The target is an XRE family transcriptional regulator from Allomeiothermus silvanus, or possibly one domain of it.

Target sequence: MYTMAASAGQIEYHFGKFLRHIREKYKFTQEDVARIIDKSTAYVSNAENGKLGADKIAAIIEAFIDHFLS

The binder is a nanobody, numbered sequentially rather than by an antibody scheme.

Starting sequence: EVQLVESGGGLVQPGGSLRLSCAASGSIDNVLRMAWYRQAPGKGRELVAGIDSDGRLKYADSVKGRFTISRDNAKNTLYLQMNSLRPEDTAVYYCAFVKLDPEEVLFEPYWGQGTLVTVSS

The predicted pose of the binder on its target:
């Protein structure tokens, strides 16, 4: 049975994998990412493991955009 | 690949208005930001107004209530309506788009060459 709860969990999971791919592509450490998004390394680790709420995704994306425009 | 061309800059007296345009050519798929930045002589570049990845509008505090960002989807054009202009608004205004290439996982910033706005009596 497909449900909206399963879809929500998939968003956090897929963003976590996407964030890890960004980090690996740019050769960043988790500390580098933490500096870019102005959070702790624990926050970055939680995000990569799908433990961060979907409502936080846009802010992380905007922080990366700011970084690459600087 | 995107090419951005700004227009609409010029000389204007304090209290005047200008409308800047940024024409985008090429593919605008996967654009995460469309924004205006400005750089005054001897200063760093600052965000003036933008449309973020959620489609929300953002403005620098110094321009809130005076500037309005908008876009025309049919023309792939980003606008900045600038009203009640002040001498401190004098700057080169740059259009910027940021795309995300989903296969390469790359943030791709694109900048126009800028249009000069001079506010002086």

The target's site is helical. Phe18, Ile22, Tyr26, Ile61, Phe64, Ile65, Phe68 and Leu69 offer hydrophobic surface, bordered by His21, Lys25 and the acidic Glu62 and Asp66. Nothing here is measured: every structure and effect comes from a prediction model. Each mutant alters the binder and is compared with the reference, the best design so far.

## Mutant 1

Problem: In CDR3, Val105 packs against the target's Phe18, His21 and Ile22. What does V105L do?

Solution: It is predicted to be helpful and becomes the reference. Leu105 keeps target Phe18 and His21 but loses Ile22. The longer side chain may fit better, though the contacts alone do not explain the gain.

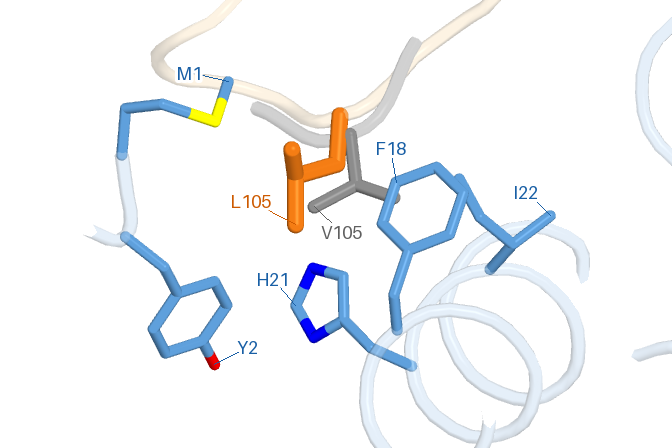
V105L beside target Phe18, His21 and Ile22, with the old side chain gray, the new one orange and target residues blue. Each close-up shows one of several predicted models, with close polar atoms joined by dashes; the description keeps to bonds found in a majority of the models.

## Mutant 2

Problem: CDR1's Arg33 forms salt bridges with target Glu62 and Asp66, CDR2's Asp52 lies against Glu62, and Leu105 touches Phe18 and His21. How do R33Y, D52N and L105M fare together?

Solution: The mutant is predicted to bind worse. Met105 keeps leucine's partners and Asn52 only grazes target Glu62. Tyr33 packs on Ile65 and Leu69 but cannot form salt bridges, a plausible cost.

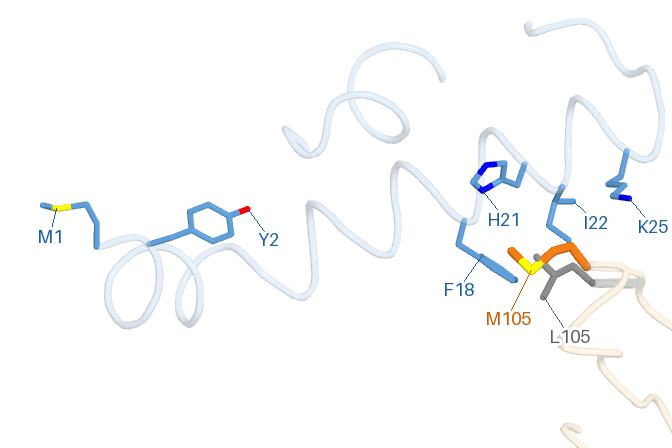
L105M near target Phe18, His21 and Ile22.

## Mutant 3

Problem: Ile28 in CDR1 has no steady contact with the target. Does I28T matter?

Solution: It is predicted to be harmful. Thr28 makes no steady contact either, but binder Ser53 loses its hydrogen bonds to target Glu62 as other contacts rearrange. The effect is presumably indirect.

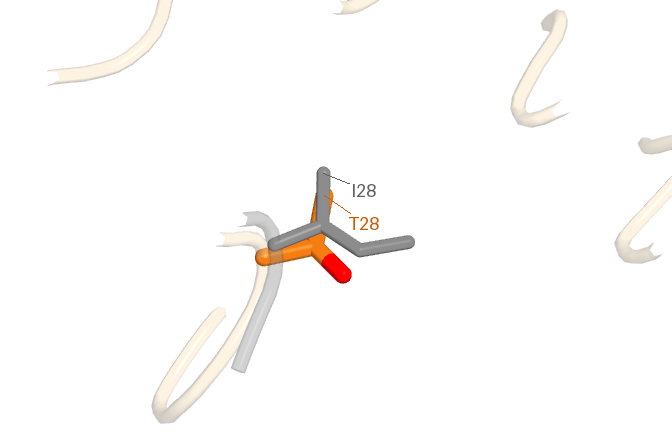
I28T, with the old binder laid onto the new pose and no target residue close enough to draw.

## Mutant 4

Problem: Asp52 sits against target Glu62, Ser53 hydrogen-bonds to it, and Leu105 meets Phe18 and His21. What follows from D52S, S53A and L105I?

Solution: A predicted loss. Ile105 retains leucine's partners, while Ser52 and Ala53 largely let go of the target. The lost hydrogen bonds may outweigh relief from like charges.

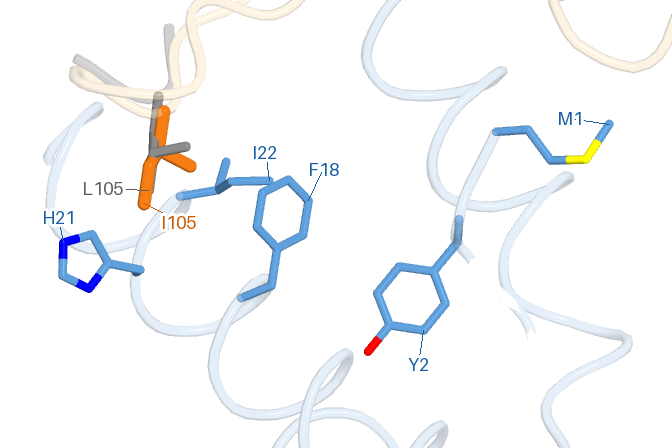
L105I near target Phe18, His21 and Ile22.

## Mutant 5

Problem: In CDR3, Leu100 touches target Phe18, Pro102 has no steady partner, and Phe107 packs against Ile22, Tyr26, Phe64, Ile65 and Phe68. What about L100V, P102F and F107M?

Solution: The mutant is predicted to bind far more weakly, and the pose shifts. Val100 still touches target Phe18, and Phe102 finds a broad patch including Phe15 and Ile57. Met107, however, loses Ile22, Tyr26 and Ile65, so the new packing may come at the expense of the old.

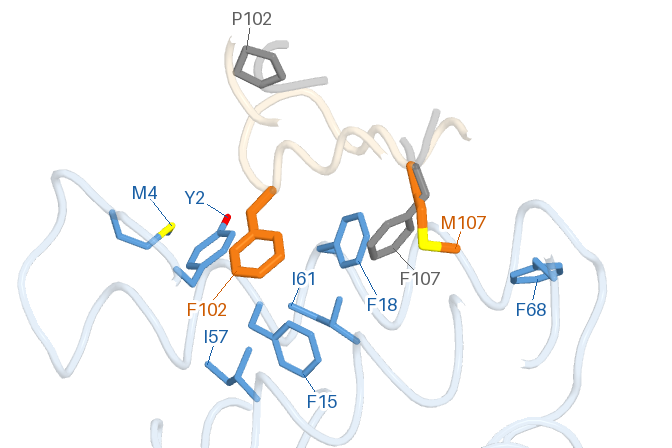
F107M and P102F near target Phe15, Phe18 and Phe68, with the old binder laid onto the new pose.

## Mutant 6

Problem: In CDR2, Asp54 grazes target Ala58 and Glu62, and Arg56 has no steady contact. CDR3's Leu106 packs on Tyr26. What do D54G, R56G and L106T bring?

Solution: A predicted gain, and all three carry forward in the new reference. The new residues touch little, but binder Leu105 gains a backbone hydrogen bond to target Tyr26, and binder Pro109 reaches Leu69. Removing an acid near Glu62 may help, though no mutation can be credited alone.

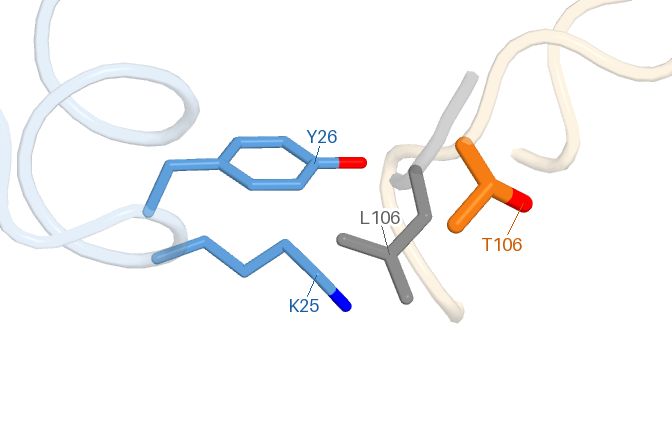
L106T beside target Lys25 and Tyr26.

## Mutant 7

Problem: Thr106 lightly touches target Lys25 and Tyr26. How does T106R compare?

Solution: It is predicted to be neutral, so the reference stays. Arg106 only brushes target Tyr26, suggesting a peripheral position with room for a long, charged side chain.

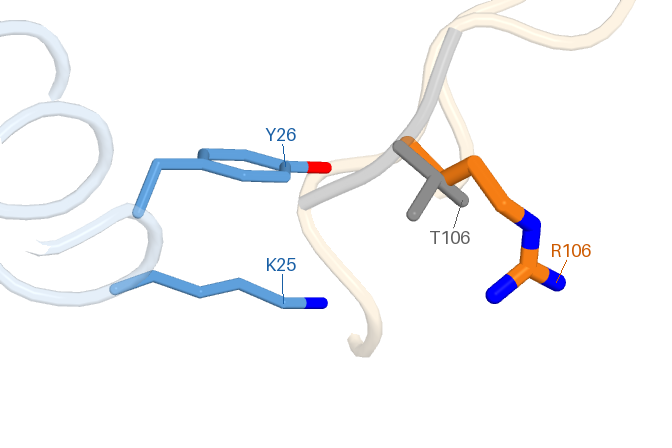
T106R beside target Lys25 and Tyr26.

## Mutant 8

Problem: Asp52 packs on target Glu62, Gly54 skims Ala58, and Leu105 now spans Phe18, His21, Ile22 and Lys25. What comes of D52S, G54F and L105V?

Solution: A large predicted loss, with a shifted pose. Ser52 hydrogen-bonds to target Glu62 and Phe54 packs on Phe15 and Ala58, but Val105 keeps only Phe18. Added bulk in CDR2 may displace the binder, which also loses Arg33's salt bridge to Glu62.

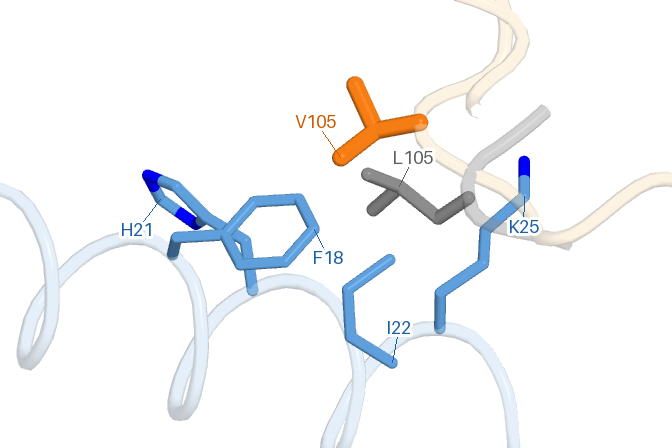
L105V near target Phe18, His21, Ile22 and Lys25.

## Mutant 9

Problem: Arg33 pairs with the target's acids, Asp52 touches Glu62, and Leu105 covers the Phe18 patch. What happens with R33M, D52T and L105P?

Solution: The mutant is predicted to bind far worse. No reliable pose emerges, so new contacts cannot be read. Losing the charge and constraining CDR3 with proline could both contribute.

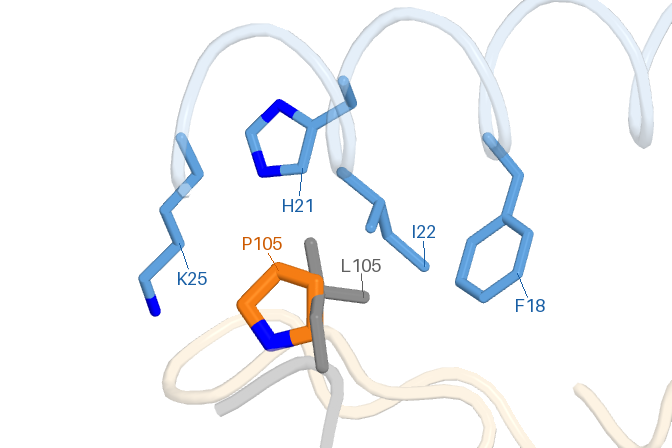
L105P near target Phe18, His21, Ile22 and Lys25.

## Mutant 10

Problem: Arg33 bridges target Glu62 and Asp66, Leu100 touches Phe18, and Thr106 grazes Lys25 and Tyr26. How do R33L, L100W and T106M fare?

Solution: They are predicted to be strongly deleterious, and the binder's placement is uncertain. Leucine cannot pair with acids, and tryptophan may crowd target Phe18.

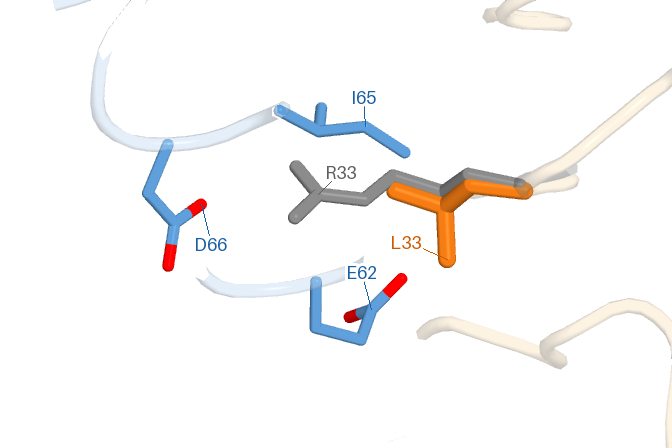
R33L near target Glu62, Ile65 and Asp66, with the mutant laid onto the earlier pose.

## Mutant 11

Problem: Leu100 packs against target Phe18. What does L100T do by itself?

Solution: It is predicted to bind more weakly. Thr100 hardly reaches target Phe18, probably because it is too short and polar to cover the ring.

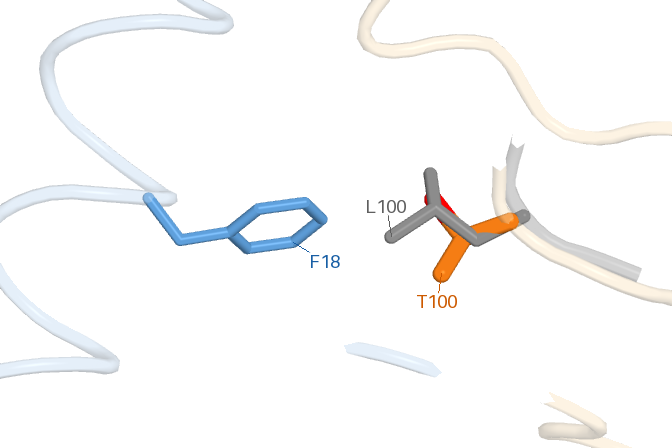
L100T beside target Phe18.

## Mutant 12

Problem: CDR1's Leu32 rests on target Ile61, Leu100 on Phe18, and Pro109 on Leu69. What is the effect of L32Y, L100W and P109E?

Solution: The predicted loss is large, with no trustworthy pose. Bulky rings and a new charge may all fit these hydrophobic contacts poorly.

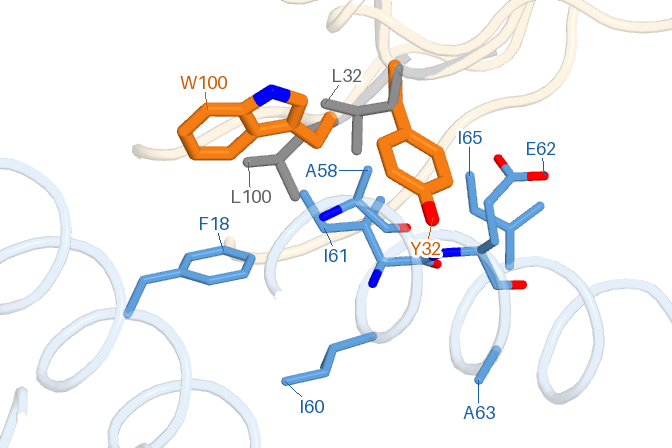
L32Y and L100W near target Phe18, Ile61 and Ile65, with the mutant laid onto the earlier pose.

## Mutant 13

Problem: Arg33 pairs with target Glu62 and Asp66 and packs on Ile65. How does R33K compare?

Solution: It is predicted to be very harmful, although Lys33 keeps the same partners. Elsewhere, binder Asp52 leaves target Glu62 and binder Glu104 loses its backbone hydrogen bond to Lys25. Arginine's reach and flat guanidinium group may matter beyond its charge.

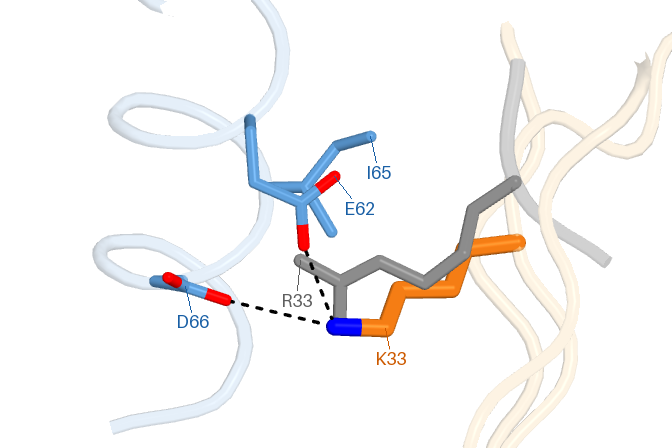
R33K beside target Glu62, Ile65 and Asp66.

## Mutant 14

Problem: Leu105 packs on target Phe18, His21, Ile22 and Lys25. What does L105G change?

Solution: The mutant is predicted to bind much more weakly. Gly105 only skims the patch, and the backbone hydrogen bond to target Tyr26 disappears. Removing the side chain likely leaves a gap and loosens the loop.

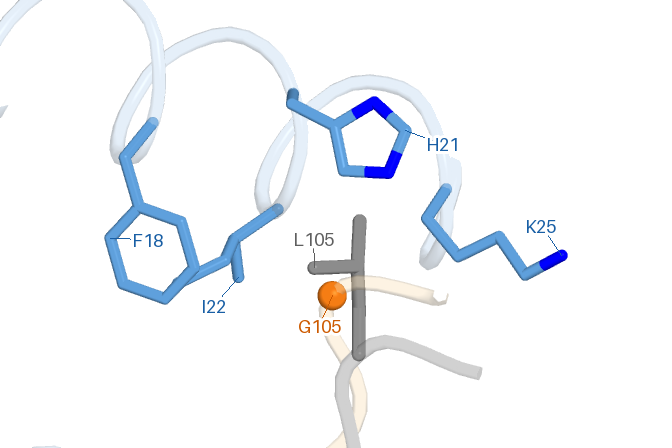
L105G near target Phe18, His21, Ile22 and Lys25.

## Mutant 15

Problem: Ser53 brushes target Ala58 and Ile61, Leu105 covers the Phe18 patch, and Thr106 grazes Lys25 and Tyr26. What about S53A, L105P and T106L?

Solution: Together they are predicted to be highly deleterious. Ala53 has no steady contact and Leu106 packs on target Tyr26. Pro105 keeps much of the patch but loses Lys25 and the hydrogen bond to Tyr26, perhaps through altered backbone geometry.

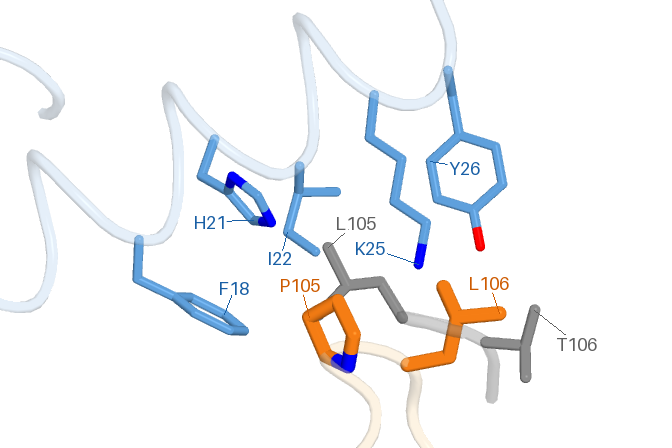
L105P and T106L near target Phe18, His21, Lys25 and Tyr26.

## Mutant 16

Problem: Leu32 touches target Ile61, Leu105 the Phe18 patch, and Thr106 the edge of Lys25 and Tyr26. What do L32I, L105M and T106M do?

Solution: The mutant is predicted to bind far worse. These look like mild changes, but without a dependable pose the cause remains open.

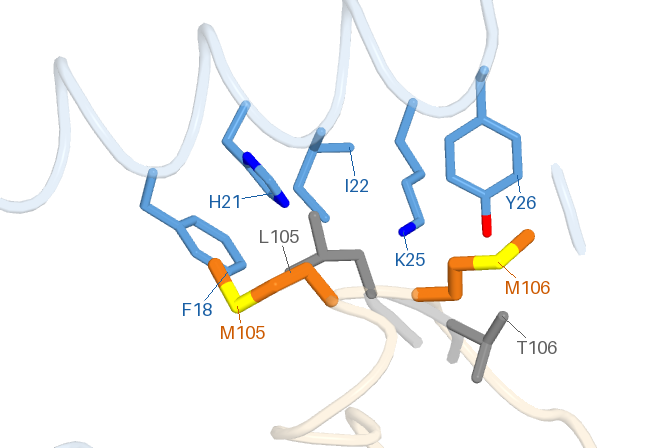
L105M and T106M near target Phe18, His21, Lys25 and Tyr26.

## Mutant 17

Problem: Gly54 skims target Ala58, Leu105 spans Phe18 to Lys25, and Thr106 brushes Lys25 and Tyr26. How do G54R, L105V and T106G fare?

Solution: They give a predicted loss. Arg54 finds no steady partner, Gly106 touches little, and Val105 loses target Lys25 and the hydrogen bond to Tyr26. That fits the first mutant's preference for leucine over valine.

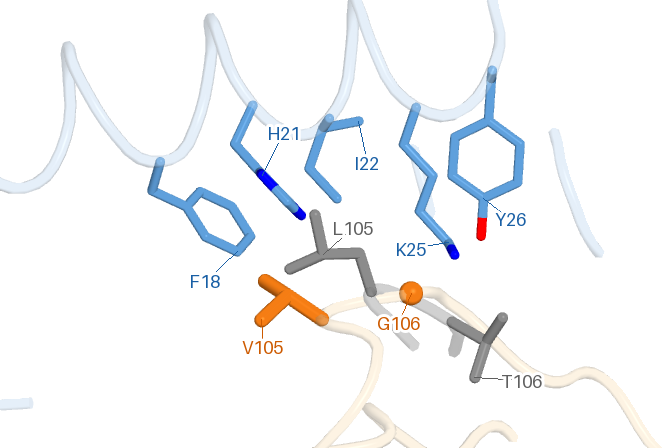
L105V and T106G near target Phe18, Ile22, Lys25 and Tyr26.

## Mutant 18

Problem: Asp52 packs against target Glu62, acid beside acid. What does D52L do?

Solution: It is predicted to bind much worse. Leu52 still packs on target Glu62, while binder Phe107 loses Ile22. The contacts explain little, though aspartate might help position the neighboring Arg33.

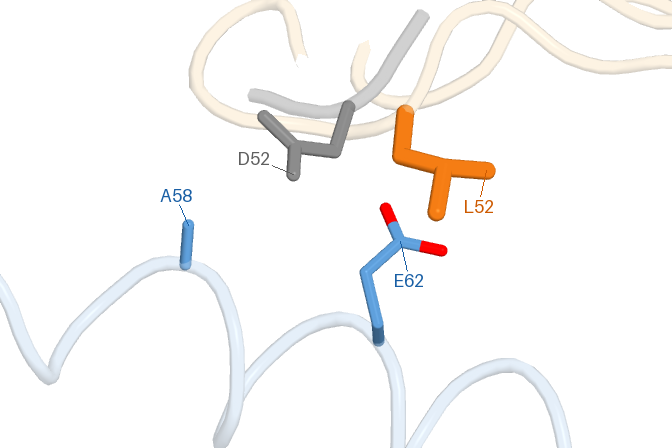
D52L beside target Ala58 and Glu62.

## What the target wants

The best design is mutant 6, carrying D54G, R56G, V105L and L106T. It is predicted to bind far better than the starting nanobody, and its modelled interface is moderately confident.

Final sequence: EVQLVESGGGLVQPGGSLRLSCAASGSIDNVLRMAWYRQAPGKGRELVAGIDSGGGLKYADSVKGRFTISRDNAKNTLYLQMNSLRPEDTAVYYCAFVKLDPEELTFEPYWGQGTLVTVSS

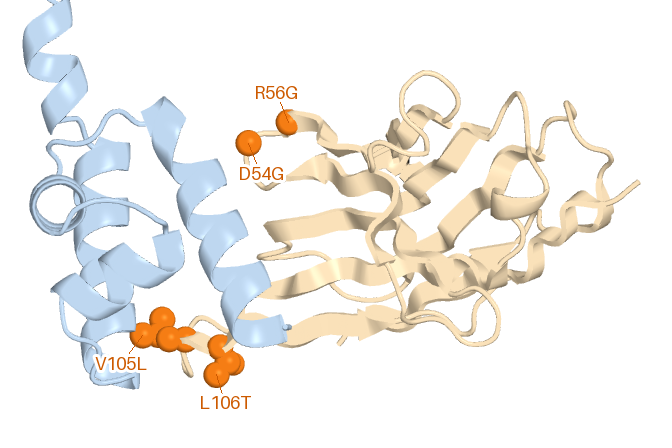
The final complex, with the target pale blue, the binder pale orange and side chains that differ from the start as orange spheres.

The predictions favor a hydrophobic CDR3. Binder Leu105 covers target Phe18, His21, Ile22 and Lys25 better than valine or glycine, and Leu100 suits Phe18 better than threonine. Binder Phe107 packs against target Ile22, Phe64, Ile65 and Phe68, though it is never mutated alone. The binder's Leu32, Val98 and Pro109 extend the packing over target Ile61, Ile65 and Leu69.

Opposite target Glu62 and Asp66, the predictions favor arginine at binder position 33, even over lysine, and aspartate over leucine at 52. Glycines at 54 and 56 are favored only as part of a combination, while 106 accepts threonine or arginine. The changes to avoid are shrinking the leucines at 100 and 105, replacing Arg33, and swapping Ile28 for threonine, which carries a predicted cost even away from the interface.